# A Nanobody on a MAPEG Family Protein

An aspartate sits in a loop of this bacterial MAPEG family protein, just ahead of a helix bearing a phenylalanine and an arginine. This stretch and a neighboring helix and loop form the site for a nanobody binder.

Target sequence: MSNTAIALLGFTSWTLLLASTIAMMRGFLSMKGDHALNSYSPDGADVSAFSNRLCRAHANCLENLPLFAVIGLYALITQQTSALDSLALVLLAARIGQSTIHLISTSVVAVMLRASFFSVQLGLMAWFIFNLI

Starting nanobody: QVQLVESGGGLVQPGGSLRLSCAASGSSISAYTMGWYRQAPGEQRESVASMYSDGRTYYADSVKGRFTISRDNAKNTVALQMNSLKPEDTAVYYCHAIPDKFPFFISYWGQGTQVTVSS

Structure prediction before any mutation:
């Protein structure tokens, strides 16, 4: 399996993990009677600071998954993964790093670190697109 | 372990004000999201207002502009100033604490204080 394919499944699995964590936390709190099942705010702000960070981290992954998925799947379908394979896992690592910092903190330092990780991802995706056209 | 005790509930006329207070003991509230939930008869508990450990706040749409949450980490208390009260605000109000770090799903509740808005 190519590094491009590994990075695609990795990004998707990471996004799925975040979504699953949201669902389990909400299910648990509702089963305890702490919160009505039908009243959760989409951004998790009504529950806790952690819930808010988790929902926002997941949303950011979900917003960017289609960008990487289209680039990576196009490379797979057209048998051009050699254009991505050396750096695809760097993109995945930057995504996981960004999300992890987001889960930990919302400080100015944390925001600057997340912006740096995100810039790496944007730069890599632009580079991949350039190499595929 | 965090123990929470509410006070300040009572009967008030529409348009009136009440200030609820919650005294915490057993641990500092400085690392907790502190909040207020309410439950009207026949309804499920709903989130009213919360304050994160970093000072950011959440308010339900139904109370924005009328309610203000505050905390005093030195006194280990959290308060809810309720202004422009409406009959729809009638409920038992509960103080709530949930950690901002692990374990981030273990919550603590007060006993509740009744707020009644009626002429």
């Amino acid at each position: 399996m190519s590094n491009t394919a590994i990075a695609l499944l990795g990004f998707t699995s990471w996004t799925l993990l975040l979504a699953s964590t949201i669902a389990m936390m909400r299910g648990f709190l509702s089963m305890k009677g702490d919160h009505a099942l039908n009243s959760y705010s989409p951004d998790g702000a009504d529950v806790s600071a952690f819930s808010n960070r988790l929902c926002r981290a997941h949303a950011n992954c979900l917003e960017n998954l289609p960008l990487f998925a289209v680039i990576g799947l196009y490379a797979l379908i057209t048998q051009q993964t050699s254009a991505l394979d050396s750096l695809a896992l760097v993109l995945l690592a930057a995504r996981i790093g960004q999300s992890t910092i987001h889960l930990i903190s919302t400080s100015v330092v944390a925001v600057m670190l997340r912006a740096s990780f995100f810039s790496v991802q944007l730069g890599l995706m632009a580079w991949f697109i350039f190499n595929l056209i | 372990q965090v123990q929470l005790v509410e006070s300040g509930g009572g009967l008030v006329q529409p348009g009136g004000s009440l200030r609820l207070s919650c005294a915490a003991s057993g641990s500092s509230i400085s690392a907790y999201t502190m909040g207020w939930y309410r439950q009207a008869p026949g309804e499920q508990r709903e989130s009213v207002a919360s304050m994160y450990s970093d000072g950011r706040t959440y308010y339900a749409d139904s109370v924005k502009g009328r309610f203000t949450i505050s905390r005093d980490n030195a006194k280990n208390t959290v308060a809810l100033q309720m202004n422009s009260l409406k009959p729809e605000d009638t409920a038992v109000y509960y103080c709530h604490a949930i950690p901002d770090k692990f374990p981030f799903f273990i919550s603590y509740w007060g006993q509740g204080t009744q707020v009644t808005v009626s002429s």

Every structure here, and every gain, loss or tie, is a computational estimate rather than a measurement. Nanobody positions are numbered sequentially, and each mutant is made from and compared with the current lead, the best design so far.

## The CDR loops against the target's loop and helix

Problem: Does P to L at position 103, in CDR3, give the binder better affinity than the current lead has?

Solution: No, predicted affinity is about equal. Leucine reaches the target's F50, where proline has no steady contact. But the binder's F104 leaves F50, and backbone hydrogen bonds to the target's R53 and K32 disappear, apparently offsetting this and other new contacts. Proline stays.

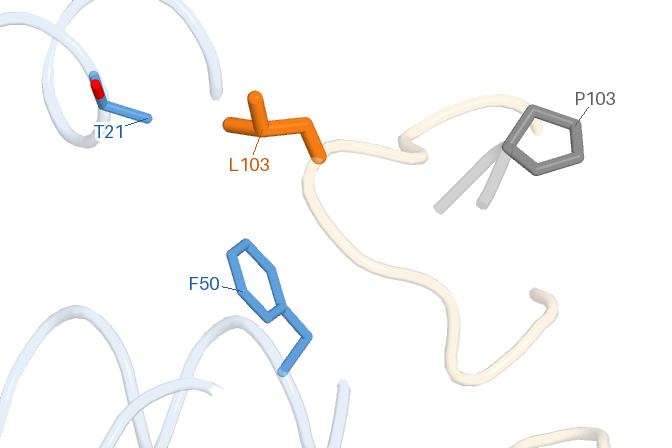
P to L at position 103 near the target's T21 and F50, with the old side chain gray, the new one orange and target residues blue. Throughout, dashed lines are the polar contacts of just the one model drawn; the text goes by what most predictions agree on, which may be fewer bonds.

Problem: Does S to Q at position 50, in CDR2, compromise binding?

Solution: No, it is a predicted improvement. Serine only grazes the target's D46, while the longer glutamine brushes A45, D46 and V47, and the binder's S47 now rests against D46. Glutamine may fill the space along this loop better. This mutant becomes the current lead.

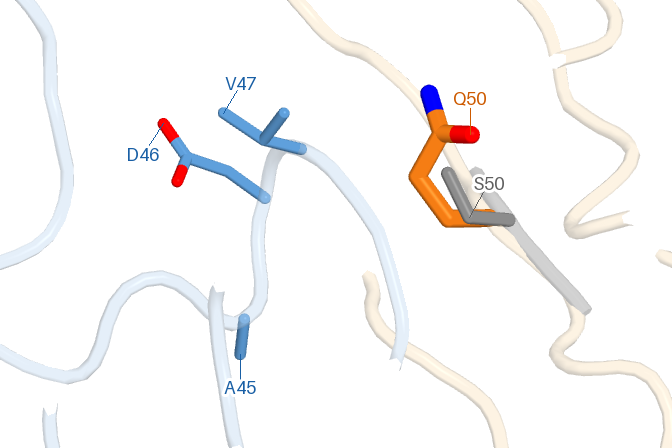
S to Q at position 50 beside the target's A45, D46 and V47.

Problem: Does the mutant with Y to V at position 52 and Y to H at position 58 hold the target more tightly?

Solution: Seemingly not; its predicted grip loosens greatly. In the current lead, these CDR2 tyrosines cover the target's A45, D46, S48 and A49, and Y52 hydrogen-bonds to the A45 backbone. The mutant has no reliable modelled pose, and this pair alone cannot show which mutation is responsible.

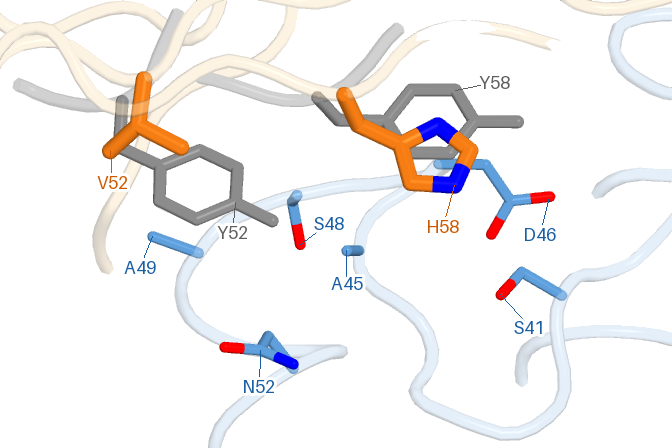
Y to V at position 52 and Y to H at position 58, with the target's A45, D46, S48 and A49.

Problem: Would D to W at position 100, in CDR3, strengthen the grip?

Solution: No, it sharply weakens the predicted grip. Aspartate lies against the target's A49, and its backbone hydrogen-bonds to R53. With tryptophan, no dependable pose emerges, so the cause is uncertain.

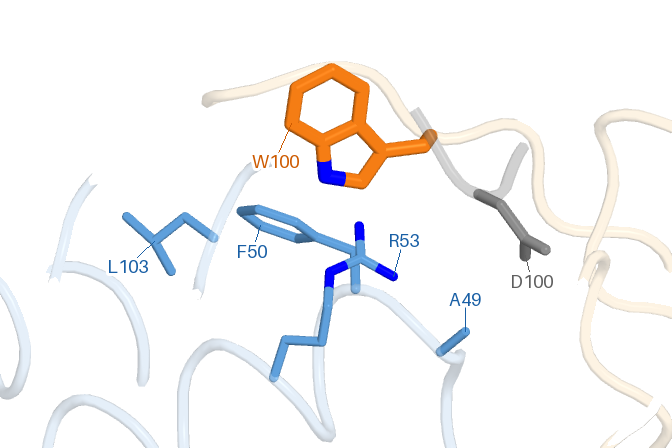
D to W at position 100 near the target's A49, F50 and R53.

Problem: Does A to G at position 31, in CDR1, improve affinity?

Solution: No, computed affinity is about equal. Neither residue touches the target consistently, so the lost methyl group probably matters little. Alanine stays.

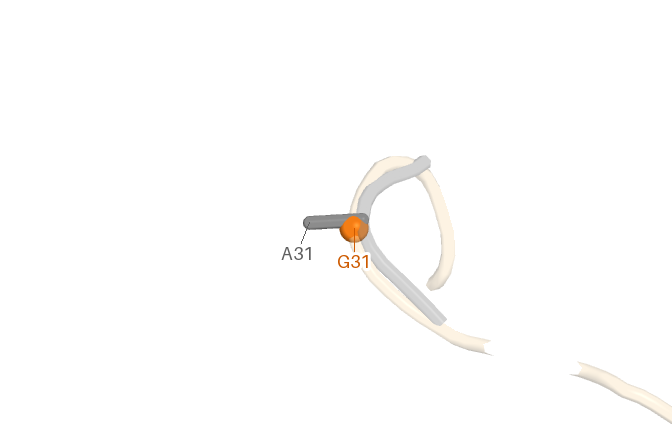
A to G at position 31, with no target residue close enough to draw.

Problem: Do Y to F at position 52 and D to K at position 100 together compromise binding?

Solution: Yes, predicted binding suffers badly. One mutation removes the hydroxyl facing the target's A45; the other reverses a charge near its R53. The mutant cannot be placed with confidence, and the effects cannot be separated here.

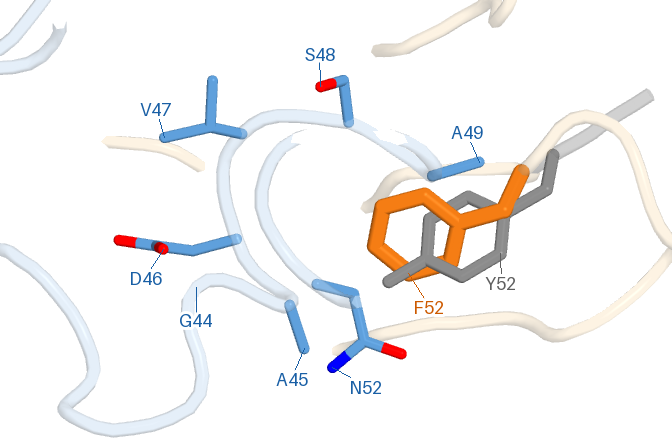
Y to F at position 52, laid onto the earlier pose beside the target's A45, S48, A49 and N52.

Problem: Does the mutant with D to S at position 100 hold on more tightly?

Solution: Seemingly not; its modelled grip is far looser, again without a trustworthy pose. Since small serine fails like bulky tryptophan, crowding alone is an unlikely cause. Aspartate may shape CDR3 or suit the positive charge of the target's R53, but its contacts do not settle this.

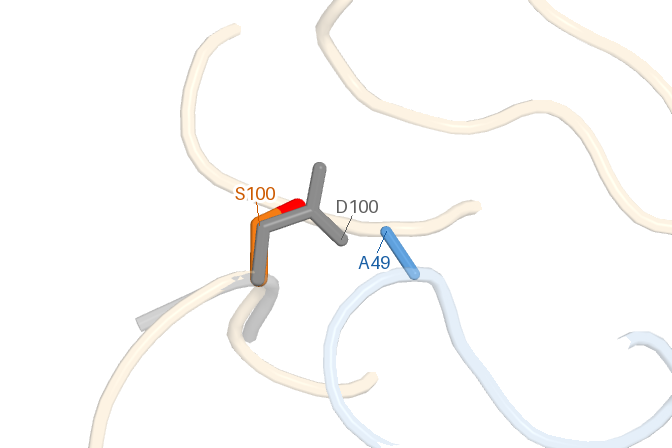
D to S at position 100 beside the target's A49.

## The CDR2 face

Problem: Would Y to H at position 58, by itself, strengthen the grip?

Solution: No, predicted binding stays roughly where it was. Histidine covers the target's A45 and D46 as tyrosine does, though the binder's S47 no longer leans on D46. This points to valine at position 52 as the likelier problem in the earlier pair. Tyrosine stays.

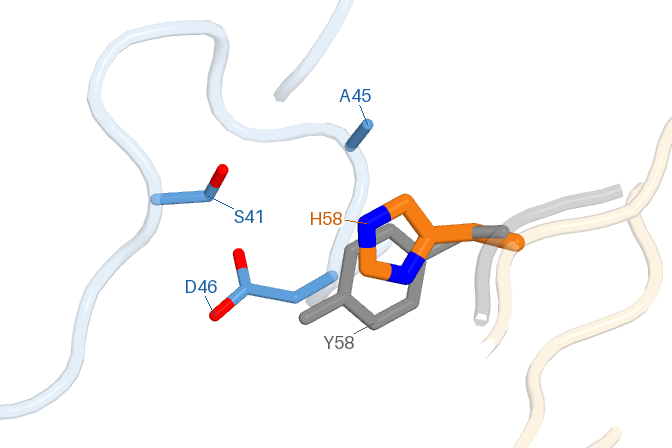
Y to H at position 58 near the target's S41, A45 and D46.

Problem: Does Y to F at position 52, by itself, give better affinity?

Solution: Yes, predicted affinity is better. Phenylalanine gives up the hydrogen bond to the target's A45 backbone but lies against A45, S48, A49 and N52. Hydrogen bonds from the binder's S107 and W109 also vanish, so the gain plausibly comes from a better-seated ring. It also implicates lysine at position 100 in the earlier pair. This mutant becomes the current lead.

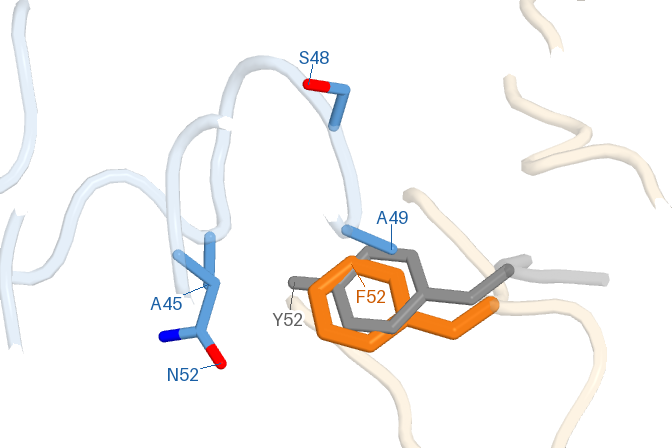
Y to F at position 52 against the target's A45, S48, A49 and N52.

Problem: Does D to N at position 54 compromise binding?

Solution: No, it matches the current lead in the prediction. Both residues merely skim the target's T106, so charge seems unimportant at this edge. Aspartate stays.

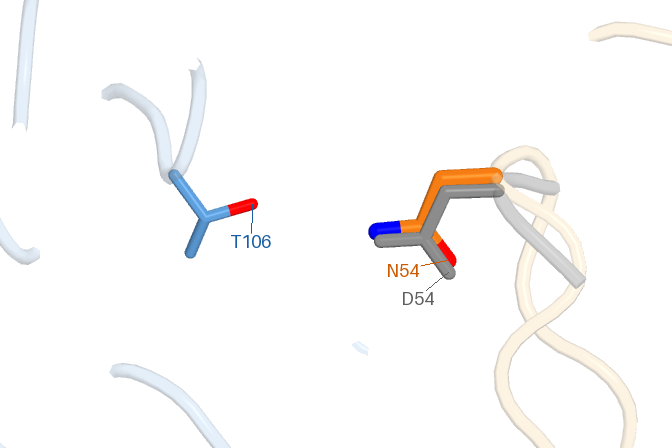
D to N at position 54 near the target's T106.

Problem: Does the mutant with R to H at position 56 hold on more tightly?

Solution: Seemingly not; its predicted grip stays similar. Arginine hydrogen-bonds to the target's N52, whereas histidine only brushes A45. That bond appears dispensable, though arginine stays.

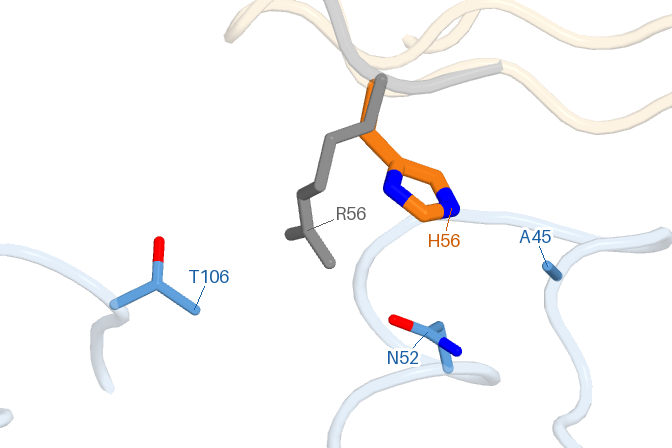
R to H at position 56 near the target's A45, N52 and T106.

Problem: Would F to K at position 52 strengthen the grip?

Solution: No, the computed grip is much weaker, with no credible pose. A flexible, charged chain is probably a poor substitute for a flat ring on the uncharged patch formed by the target's A45, S48, A49 and N52.

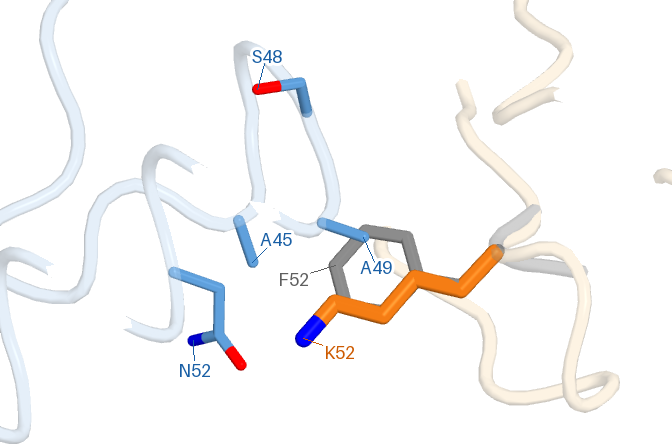
F to K at position 52, laid onto the earlier pose by the target's A45, S48, A49 and N52.

Problem: Do F to Q at position 52 and Y to N at position 58 give better affinity?

Solution: No, predicted affinity is poorer. Glutamine touches the target's A49 and hydrogen-bonds to N52 but leaves A45 and S48. Asparagine keeps A45 but loses D46, as does the binder's S47. New hydrogen bonds apparently cannot replace the coverage of the rings, though neither mutation is tested alone.

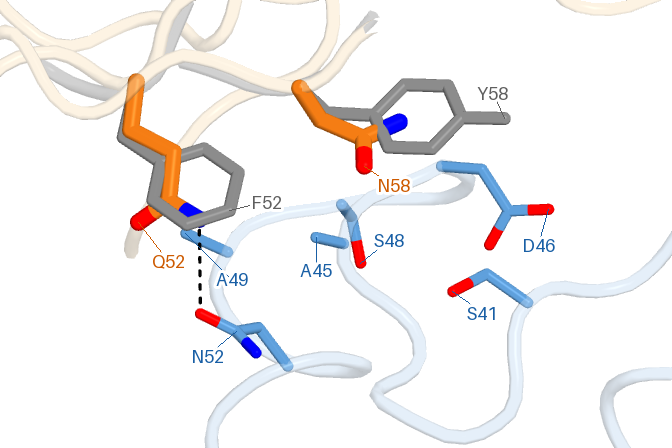
F to Q at position 52 and Y to N at position 58, near the target's A45, D46, A49 and N52.

Problem: Does F to R at position 52 compromise binding?

Solution: Yes, severely, according to the prediction. Like glutamine, arginine keeps the target's A49 and hydrogen-bonds to N52 while abandoning A45 and S48. The binder's T33 also loses its hold on S48 and A49, suggesting that the ring helps seat its neighbors.

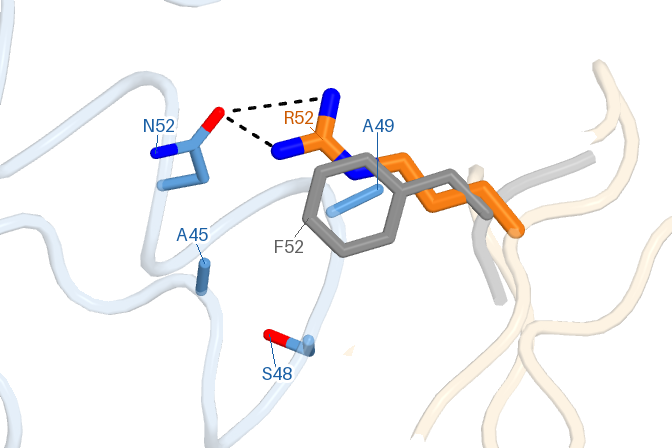
F to R at position 52 beside the target's A45, S48, A49 and N52.

## The start of the target's helix and its flanks

Problem: Does the mutant with T to N at position 33, in CDR1, hold on more tightly?

Solution: Seemingly not; its predicted grip loosens drastically. Threonine nestles against the target's S48 and hydrogen-bonds to the A49 backbone. Asparagine yields no convincing pose, perhaps because its longer amide cannot do both jobs.

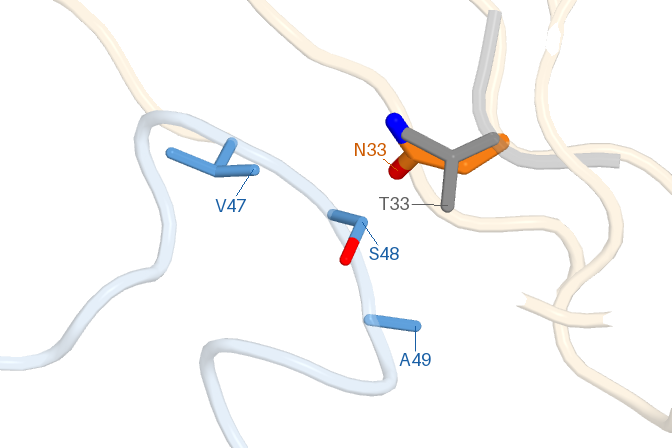
T to N at position 33 near the target's V47, S48 and A49.

Problem: Would Y to F at position 58 strengthen the grip?

Solution: No, modelled binding is essentially unchanged. Phenylalanine covers the same target residues, A45 and D46, so the ring seems to matter more than the hydroxyl. Tyrosine stays.

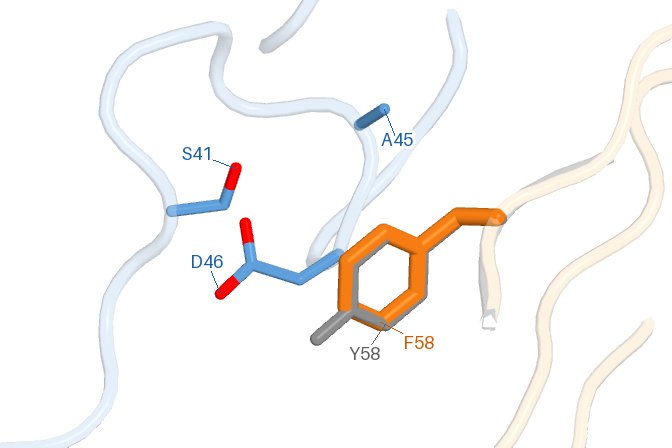
Y to F at position 58 near the target's S41, A45 and D46.

Problem: Do I to V at position 98 and F to P at position 104, both in CDR3, give better affinity?

Solution: Yes, computed affinity is better. Valine keeps isoleucine's contact with the target's S48. Proline meets the target's M25 and V47 instead of F50, which the binder's P103 takes over. The binder's F105 gains contact with F28 and a backbone hydrogen bond to K32. A stiffer loop may fit this hydrophobic surface better, but neither mutation can be credited alone. Both enter the current lead.

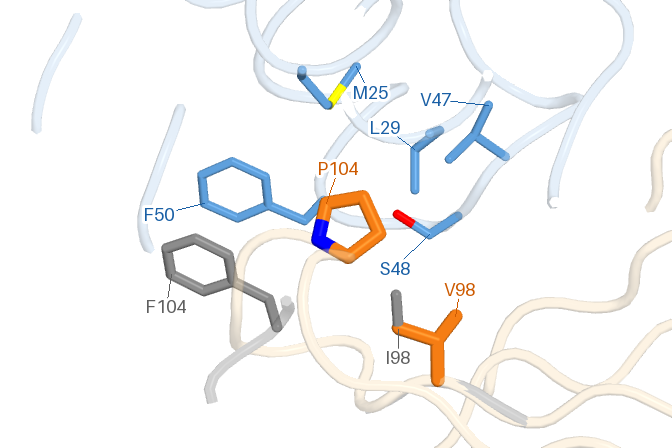
I to V at position 98 and F to P at position 104, near the target's M25, V47, S48 and F50.

Problem: Do R to Y at position 56 and S to E at position 107 compromise binding?

Solution: Yes, predicted binding is weaker. Tyrosine loses arginine's hydrogen bond to the target's N52 and only grazes D43 and A45. Glutamate forms a salt bridge with the target's K32 but sits close to the negative D34, which serine only skims. Repulsion may outweigh the attraction, although tyrosine could share the blame.

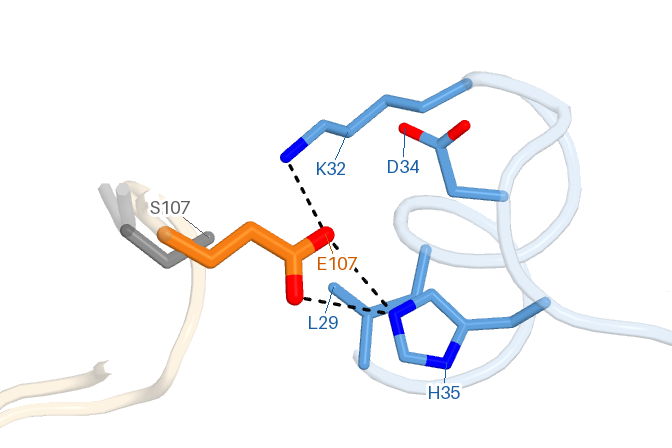
S to E at position 107 near the target's K32, D34 and H35.

## What the target wants

The best design carries S to Q at position 50, Y to F at position 52, I to V at position 98 and F to P at position 104. Its predicted binding is far better than the starting nanobody's.

Final nanobody: QVQLVESGGGLVQPGGSLRLSCAASGSSISAYTMGWYRQAPGEQRESVAQMFSDGRTYYADSVKGRFTISRDNAKNTVALQMNSLKPEDTAVYYCHAVPDKFPPFISYWGQGTQVTVSS

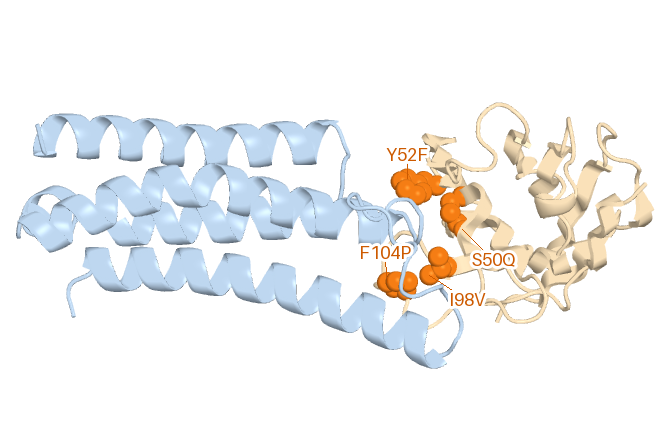
The final complex, with the target pale blue, the binder pale orange and the mutated side chains as orange spheres.

The predictions favor close coverage of the target from A45 to R53. That means an aromatic ring at binder position 52, preferably phenylalanine, with threonine at 33, glutamine at 50 and aspartate at 100. Position 58 accepts tyrosine, phenylalanine or histidine. In CDR3, they favor valine at 98 together with proline at 104, in a loop that meets the target's M25, F28 and F50. Binder positions 31, 54, 56 and 103 tolerate the single mutations tried.

The predictions argue against charged or non-aromatic residues at binder position 52, asparagine at 33 and replacing D100. More tentatively, they discourage an acidic side chain near the target's D34. At this site, an added hydrogen bond or salt bridge is no guarantee of better predicted binding.